The starting design is a nanobody modelled against a DUF4304 domain-containing protein from Bradyrhizobium, and it meets this target with all three CDR loops and a little of its framework. The structures and the effects on binding described here all come from computation, and none has been measured.

Target: MMTGQEFRKGLFEALQQHGFARRGSLMRLPGDAAITLVGVQKGFGEQWFVNVGFWLKQLDRAEPDRIEQSHLYFRLERLFPKYREFILEAGDLAAEAQLSAYQNFLRVLVDEIADGLKQLGTAEGLADAYHAGRLTAGLVTKAATELLARTT

Starting design: EVQLVESGGGLVQPGGSLRLSCAASRFTFSKYDMYWVRQAPGKGLEWVSEIEPNGGYTKYPDSVKGRFTISRDNAKNTLYLQMNSLRPEDTAVYYCAAEGIFYEGGILVFESYRGQGTLVTVSS

The two are predicted to dock like this:
Amino acid sequence: MMTGQEFRKGLFEALQQHGFARRGSLMRLPGDAAITLVGVQKGFGEQWFVNVGFWLKQLDRAEPDRIEQSHLYFRLERLFPKYREFILEAGDLAAEAQLSAYQNFLRVLVDEIADGLKQLGTAEGLADAYHAGRLTAGLVTKAATELLARTT
Amino acid sequence: EVQLVESGGGLVQPGGSLRLSCAASRFTFSKYDMYWVRQAPGKGLEWVSEIEPNGGYTKYPDSVKGRFTISRDNAKNTLYLQMNSLRPEDTAVYYCAAEGIFYEGGILVFESYRGQGTLVTVSS
């Protein structure tokens, strides 16, 4: 049975292959509009979630050390609903099929999700997501909503 | 302060059914992920069900899948667990739980709450 530490380690190693760099308990990827932050969170029981934050460069000068400082926040499976069941089952460490789900999740992460996260850190990608209503799947600060409304 | 008050527990025979309720107050219920968790005598806390704020996604472990149904009524600030085909191993204290994530002063805040529980006993 996979531990939460092993879950995070494999996730972070896969993200590192896509240009993310580890900073404490987070992986980060600077883009032209935002810094993308990825971390993990333990839920109830043995369920683990992947957290995604975007820190908008136009709103703040002090680069983030914690996901709480981001201006946009999502659970990964809500940002990529096509893969929701893969992501959630991969994080259910008590499930018998968890290891195979985790391997499938890492493959989809490397093949598709990581590039999607990179795109969301760009001005174009963020604007596209805002206009498509995709950002409603998570939380957005008032300041970030106002910025996106006037610049996109 | 946040309140989560469970009810509907009791003694039921194997194969029976119970419906648990959780009355929520003093927070914006419709914005929280809601859970049922349970603790059997001498055991750790076990996740039993999850439901998203809008009710669009539910999740169950294999031990209860097909027998238990979580639902929520955001207009009534109430969470439910319909338990069918109950087994002696379902005997536990059942807790309503909530996870909230929101911005406060521009900073993301994570909150987690659990009620006092309601006892379910499945026995002949």
């Amino acid at each position: 049975m996979m531990t939460g530490q092993e879950f995070r380690k494999g996730l972070f190693e896969a993200l590192q292959q896509h240009g993310f760099a580890r900073r404490g308990s987070l992986m980060r990827l600077p883009g032209d509009a935002a810094i993308t932050l990825v971390g993990v969170q333990k839920g109830f029981g043995e369920q683990w979630f992947v957290n995604v934050g975007f820190w908008l460069k136009q709103l703040d000068r002090a680069e983030p050390d914690r996901i709480e400082q981001s201006h946009l926040y999502f659970r990964l499976e809500r940002l990529f609903p096509k893969y929701r069941e893969f992501i959630l089952e991969a994080g259910d460490l008590a499930a018998e099929a968890q290891l195979s789900a985790y391997q499938n999740f890492l493959r989809v992460l490397v093949d598709e999700i990581a590039d999607g996260l990179k795109q969301l850190g760009t001005a174009e990608g963020l604007a596209d997501a805002y206009h498509a209503g995709r950002l409603t799947a998570g939380l957005v600060t008032k300041a970030a909503t106002e910025l996106l409304a006037r610049t996109t | 302060e946040v309140q989560l008050v469970e009810s509907g527990g009791g003694l039921v025979q194997p194969g029976g059914s119970l419906r648990l309720s959780c009355a929520a107050s003093r927070f914006t219920f419709s914005k929280y992920d809601m859970y049922w968790v349970r603790q059997a005598p001498g055991k750790g806390l076990e996740w039993v069900s999850e439901i998203e704020p809008n009710g669009g996604y539910t999740k169950y472990p294999d031990s209860v899948k097909g027998r238990f149904t979580i639902s929520r009524d955001n207009a009534k600030n109430t969470l439910y667990l319909q338990m069918n085909s109950l087994r002696p191993e379902d005997t536990a204290v059942y807790y309503c739980a909530a996870e909230g994530i929101f911005y406060e002063g521009g900073i993301l805040v994570f909150e987690s709450y659990r009620g006092q529980g309601t006892l379910v006993t499945v026995s002949s």

Residues are numbered sequentially along each chain, without an antibody numbering scheme. The binder's Asp33, Glu50 and Glu52 form an acidic cluster facing the target's Arg75 and Arg78, while its Tyr35, Val37 and Ala97 gather around the target's Phe44. In CDR2, Tyr57 and Lys59 lie against the target helix that carries Leu88. CDR3, from Ile101 to Phe110, spreads over the target's surface around Glu68, Tyr73 and Leu139.

Each design below makes one change to the reference, the best design so far, and is compared with it. The starting design is the first reference.

## Design 1: F110P

Phe110 in CDR3 rests against the target's Gln41, Glu68 and Tyr73. With proline in its place, the design ranks far lower and has no reliable pose. Proline removes the aromatic ring and restricts the backbone, and either effect could unsettle the loop.

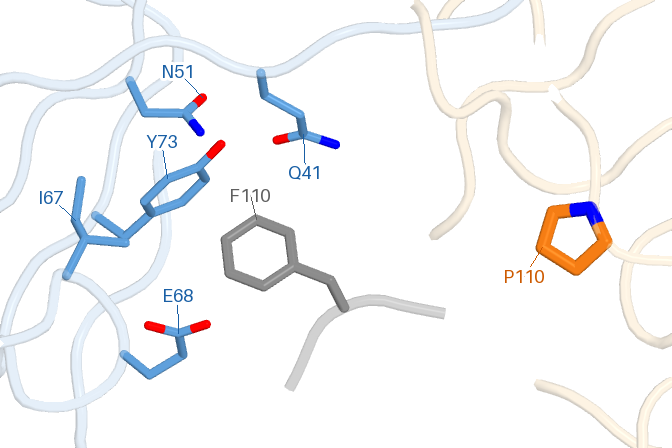
F110P laid onto the earlier design's pose, with the old side chain in gray, the new one in orange and the target's Gln41, Asn51, Ile67, Glu68 and Tyr73 in blue. In every panel, a dashed line is a polar contact in that particular model; a bond that most other predictions lack is treated as absent in the text.

## Design 2: Y57F

This change removes the hydroxyl from Tyr57, a CDR2 residue touching the target's Arg84 and Leu88. The design ranks far higher and becomes the reference.

Phe57 keeps both contacts and adds the target's Glu85. Elsewhere, the binder's Trp47 meets the target's Asp92, which loses its salt bridge to Lys59, and the binder's Asp62 comes near the like-charged Glu89 of the target. A plausible reading is that a wholly nonpolar ring better suits the leucine and the carbon stems of its charged neighbors.

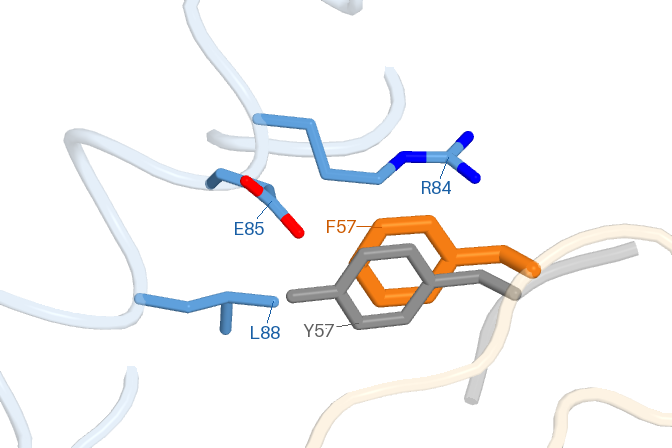
Y57F beside the target's Arg84, Glu85 and Leu88.

## Design 3: Y103H

Tyr103 in CDR3 hydrogen-bonds to the target's backbone at Ser70, His71 and Leu72, and nestles among its Ser70, His71, Leu139, Val140 and Thr141. Swapping it for histidine is predicted to be very harmful. No dependable pose emerges, but the shorter side chain probably cannot reach that backbone while filling the same space.

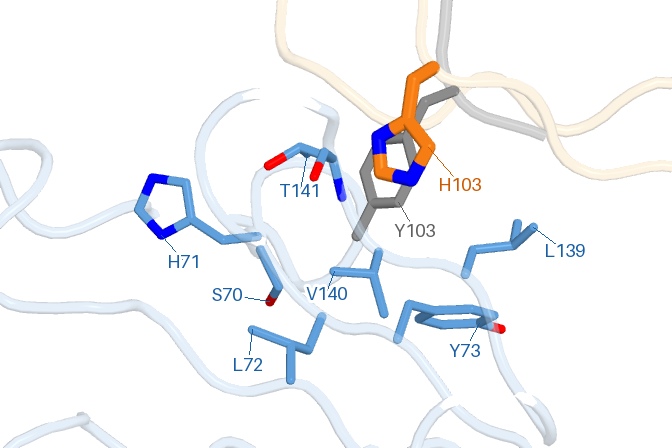
Y103H with the target's Ser70 to Tyr73 and Leu139 to Thr141.

## Design 4: F57H

Histidine now replaces the binder's Phe57, which lies on the target's Arg84, Glu85 and Leu88. This design ranks far lower, and its placement is uncertain. The smaller, more polar ring may be a poor cover for this stretch of helix.

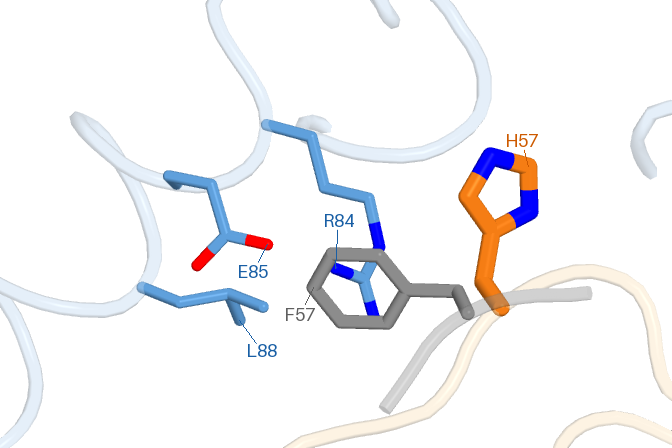
F57H next to the target's Arg84, Glu85 and Leu88.

## Design 5: I101L

Ile101 in CDR3 touches the target's Tyr73 and Leu139, and here it becomes its isomer, leucine. The change is predicted to be very harmful, leaving no trustworthy model of the complex. Since size and greasiness hardly differ, shape is the likely cause: leucine branches one carbon farther from the backbone and puts its bulk in a different place.

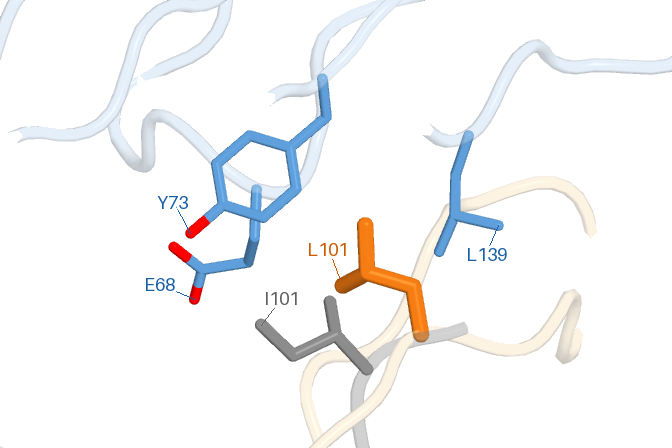
I101L with the target's Glu68, Tyr73 and Leu139.

## Design 6: S112M

Ser112, late in CDR3, sits against the target's Phe44 in the reference. A methionine here ranks far lower, and the binder cannot be placed with confidence. Methionine often pairs well with aromatic rings, so the trouble may be a lack of room.

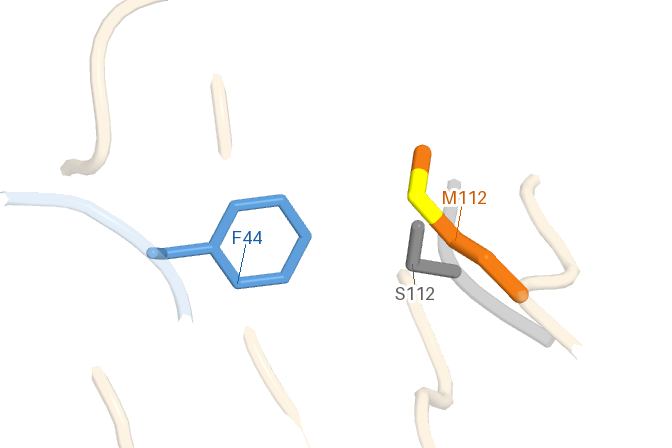
S112M beside the target's Phe44.

## Design 7: F57K

This design trades the binder's Phe57, with its contacts to the target's Arg84, Glu85 and Leu88, for lysine. The trade is predicted to be very harmful and yields no convincing pose. Lysine could in principle pair with Glu85, but it offers no flat nonpolar face and may be repelled by Arg84.

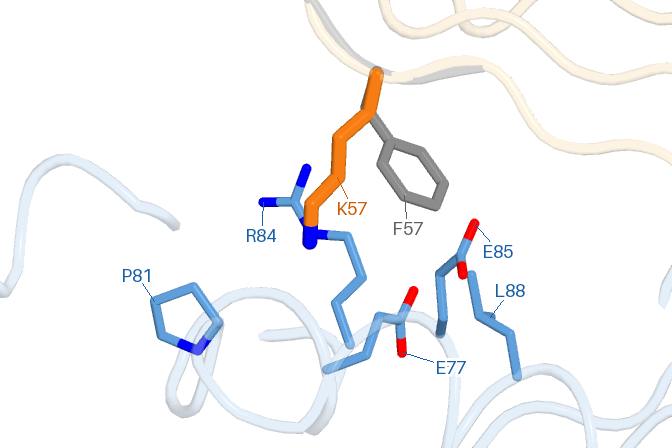
F57K laid onto the earlier design's pose, with the target's Glu77, Pro81, Arg84, Glu85 and Leu88.

## Design 8: A97I

At the base of CDR3, Ala97 touches the target's Phe44. Enlarging it to isoleucine gives a design that ranks far lower. There is no reliable structure to inspect, but alanine's small size may be what leaves space for the target's ring.

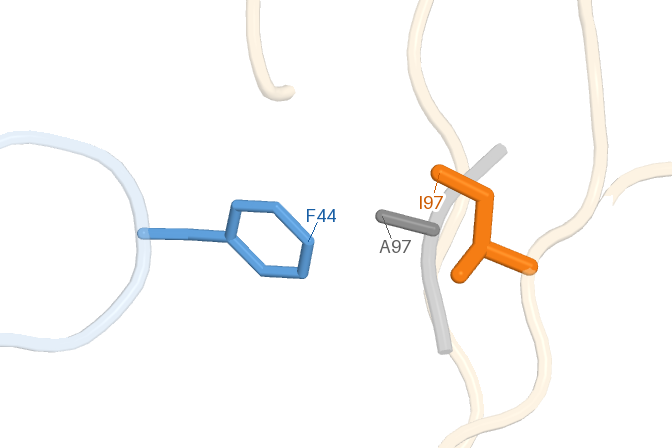
A97I next to the target's Phe44.

## Design 9: E99M

Glu99 in CDR3 forms a salt bridge with the target's Arg75. Replacing it with methionine is predicted to be helpful, and the new reference carries both Y57F and E99M.

Met99 lies against the target's Phe44 and Phe49, and the binder's Trp47 gains contact with the target's Gln47. A slender, flexible, nonpolar chain seems to fit well beside these rings. The salt bridge may be dispensable because the binder has other acidic residues facing Arg75.

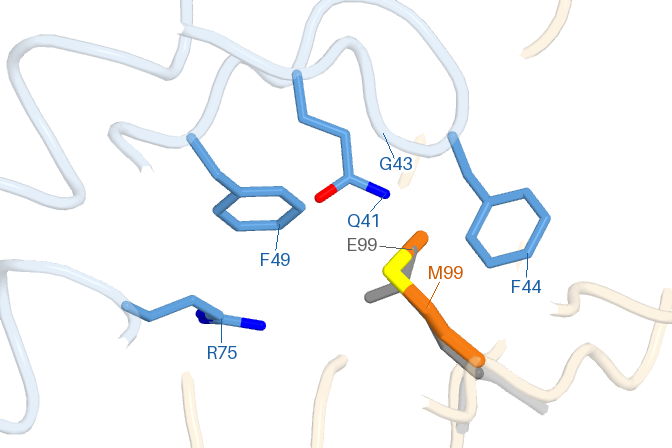
E99M among the target's Gln41, Gly43, Phe44, Phe49 and Arg75.

## Design 10: F57W

Tryptophan takes the place of the binder's Phe57 over the target's Arg84, Glu85 and Leu88. The result ranks far lower, with no well-defined pose. Being aromatic is apparently not enough, and the responses to tyrosine, histidine, lysine and tryptophan together suggest a site suited to a nonpolar ring of phenylalanine's size.

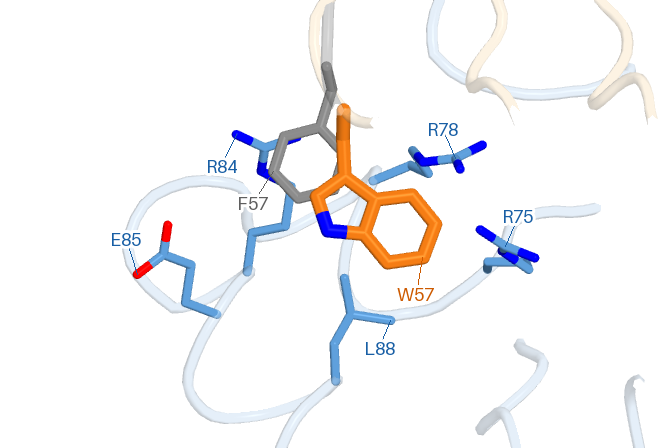
F57W with the target's Arg75, Arg78, Arg84, Glu85 and Leu88.

## Design 11: Y113V

Tyr113, at the end of CDR3, only grazes the target's Phe44. Changing it to valine is predicted to be very harmful, and the modelled complex becomes unreliable. The contacts do not explain this result. The tyrosine may help hold the binder's own loop in shape.

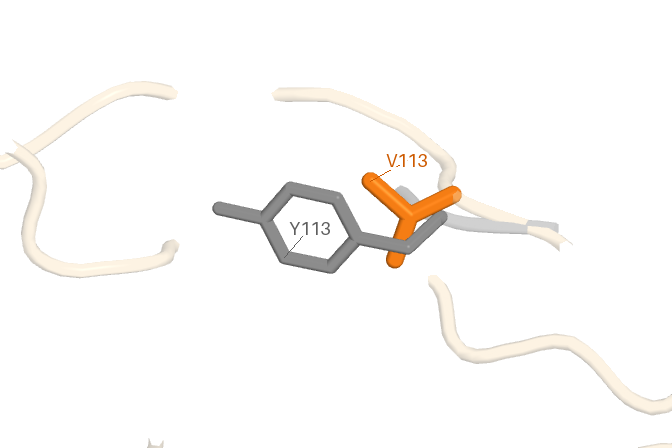
Y113V laid onto the earlier design's pose, with no target residue close enough to be drawn.

## Design 12: E50Y

In the reference, Glu50 of CDR2 makes salt bridges to the target's Arg75 and Arg78. The design with tyrosine here ranks lower.

Tyr50 hydrogen-bonds to both arginines, but the charge pairing is gone. The binder's Tyr35 also loses a hydrogen bond to Arg75, and its Trp47 leaves the target's Gln47. Neutral hydrogen bonds appear to be an incomplete substitute for a negative charge at this basic patch.

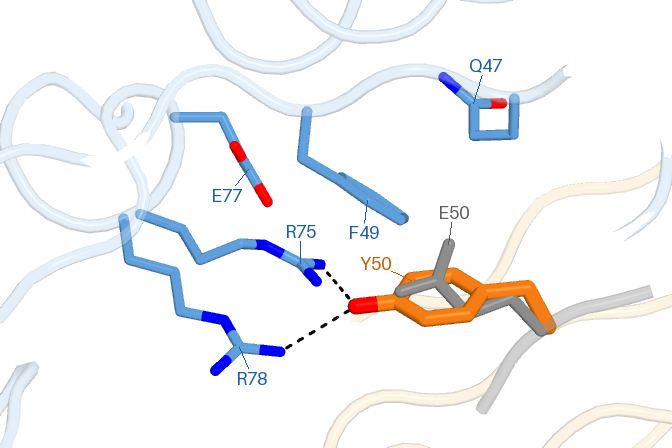
E50Y with the target's Gln47, Phe49, Arg75, Glu77 and Arg78.

## Design 13: L108M

Leu108 in CDR3 leans on the target's Glu68 and Tyr73, and shares a backbone-to-backbone hydrogen bond with Glu68. Methionine is predicted to be harmless: the design ranks about level with the reference, which keeps its leucine.

The pose shifts, and Met108 loses the hydrogen bond while extending its contacts to the target's Leu72, Leu139, Val140 and Thr141. The binder's Tyr32, Trp47 and Pro53 pick up the target's Leu139, Gly45 and Arg78, respectively, while its Tyr35, Val37 and Trp47 lose their links to Arg75, Phe44 and Gln47. The gains and losses seem to cancel.

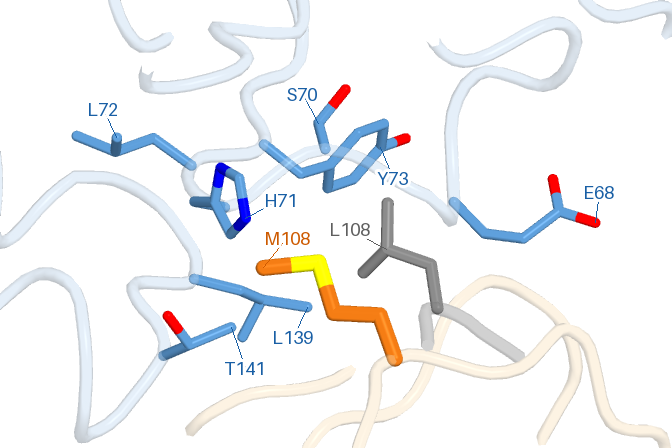
L108M with the target's Glu68, Ser70 to Tyr73, Leu139 and Thr141.

## Design 14: I101V

Valine trims one carbon from the binder's Ile101, which contacts the target's Tyr73 and Leu139. This design ranks higher, so I101V joins Y57F and E99M in the reference.

Val101 touches the same residues, so the contacts alone do not account for the gain. Valine keeps isoleucine's branch next to the backbone, which leucine lacks, and has less bulk farther out. All three residues fit the idea of a tight site that prefers a compact, beta-branched side chain.

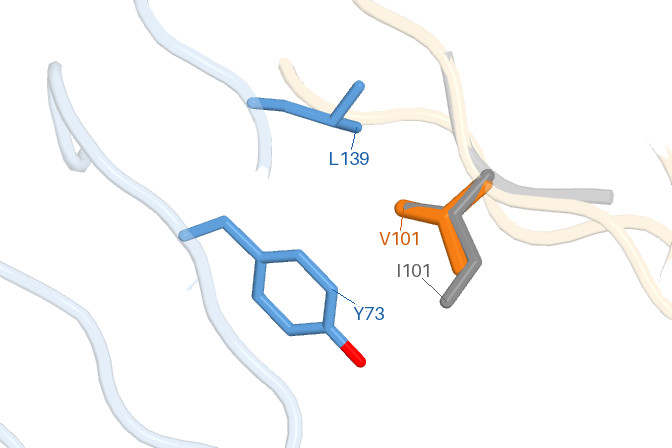
I101V beside the target's Tyr73 and Leu139.

## Design 15: Y35I

Tyr35 in CDR1 presses against the target's Phe44 and Phe49 and hydrogen-bonds to its Arg75. Isoleucine at this position is predicted to be very harmful, and no credible pose is found. Tyrosine probably serves both the aromatic patch and the basic one, using a ring and a hydroxyl that isoleucine cannot supply.

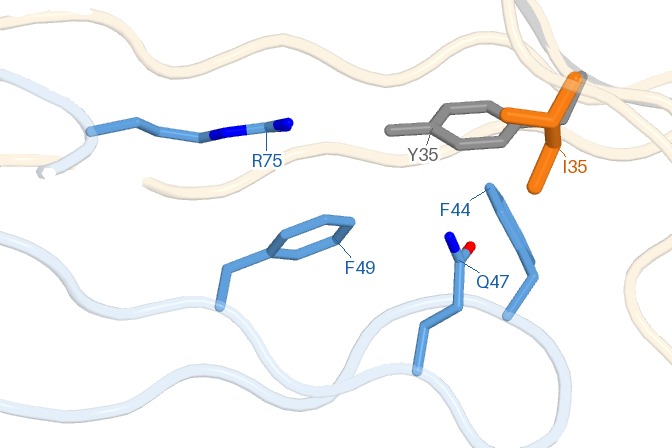
Y35I laid onto the earlier design's pose, with the target's Phe44, Gln47, Phe49 and Arg75.

## Design 16: L108A

The binder's Leu108, which touches the target's Glu68 and Tyr73 and bonds to the Glu68 backbone, is cut back to alanine. The design ranks lower.

Ala108 gives up those contacts and makes a backbone hydrogen bond to the target's Gln69. The binder's Val101 and Phe110 form new interactions with Glu68, and its Glu52 pairs with the target's Arg78. Meanwhile its Tyr103 loses hold of the target's Ser70, and its Lys59 loses a salt bridge to Glu85. Methionine was tolerated without the original backbone bond, so the missing side-chain bulk is the likelier cause.

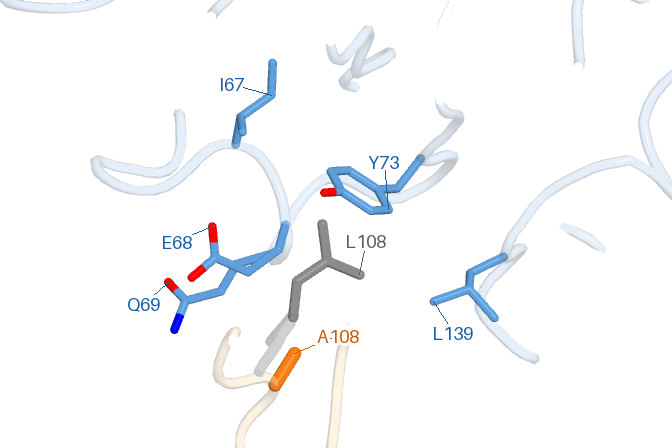
L108A with the target's Ile67, Glu68, Gln69, Tyr73 and Leu139.

## Design 17: M99F

In the current reference, the binder's Met99 fits against the target's Gln41, Gly43, Phe44 and Phe49. With phenylalanine there, the design ranks far lower.

Phe99 is modelled on a different part of the target, at Glu6, Lys9 and Gly10. The binder's Trp47 loses the target's Gln47, and its Lys59 loses salt bridges to Glu85 and Glu89. A rigid ring presumably cannot enter the space that methionine bends into.

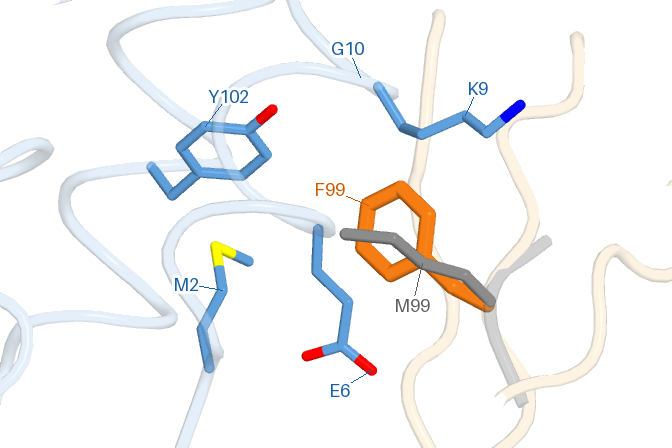
M99F with the old binder laid onto the new pose, showing the target's Met2, Glu6, Lys9, Gly10 and Tyr102.

## What the target wants

The best design overall is design 14, which carries Y57F, E99M and I101V. It ranks far higher than the start, and its interface is predicted with confidence.

Final design: EVQLVESGGGLVQPGGSLRLSCAASRFTFSKYDMYWVRQAPGKGLEWVSEIEPNGGFTKYPDSVKGRFTISRDNAKNTLYLQMNSLRPEDTAVYYCAAMGVFYEGGILVFESYRGQGTLVTVSS

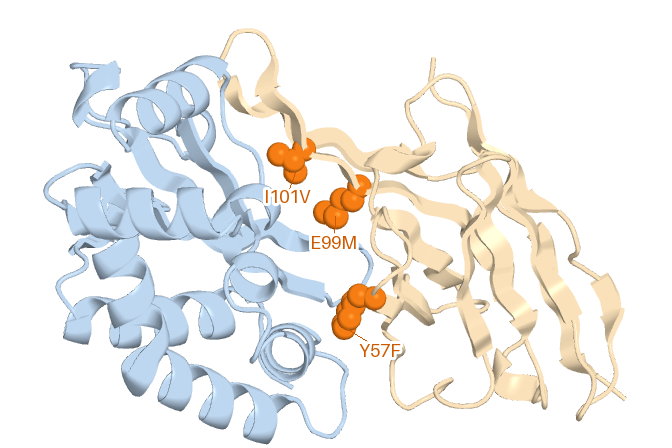
The whole final complex, with the target in pale blue, the binder in pale orange and the side chains changed by Y57F, E99M and I101V as orange spheres.

Around the target's Phe44 and Phe49, the predictions favor a closely fitted cradle: tyrosine at binder position 35, flexible methionine at 99, and small residues at 97 and 112. Opposite the target's Arg75 and Arg78, they favor keeping the negative charge of Glu50, with Asp33 also forming salt bridges there, though it was never varied. On the target helix bearing Arg84 and Leu88, phenylalanine is the best of the residues tried at binder position 57.

Along the rest of CDR3, the predictions favor compact valine at 101, tyrosine at 103 to reach the target's backbone, leucine or methionine at 108, and the aromatic rings at 110 and 113. The binder changes to avoid are extra bulk at 97 or 112, a rigid ring at 99, a polar or oversized residue at 57, leucine at 101, alanine at 108 and proline at 110. In these models the target is particular about shape, and a more hydrophobic side chain is expected to help only where it fits.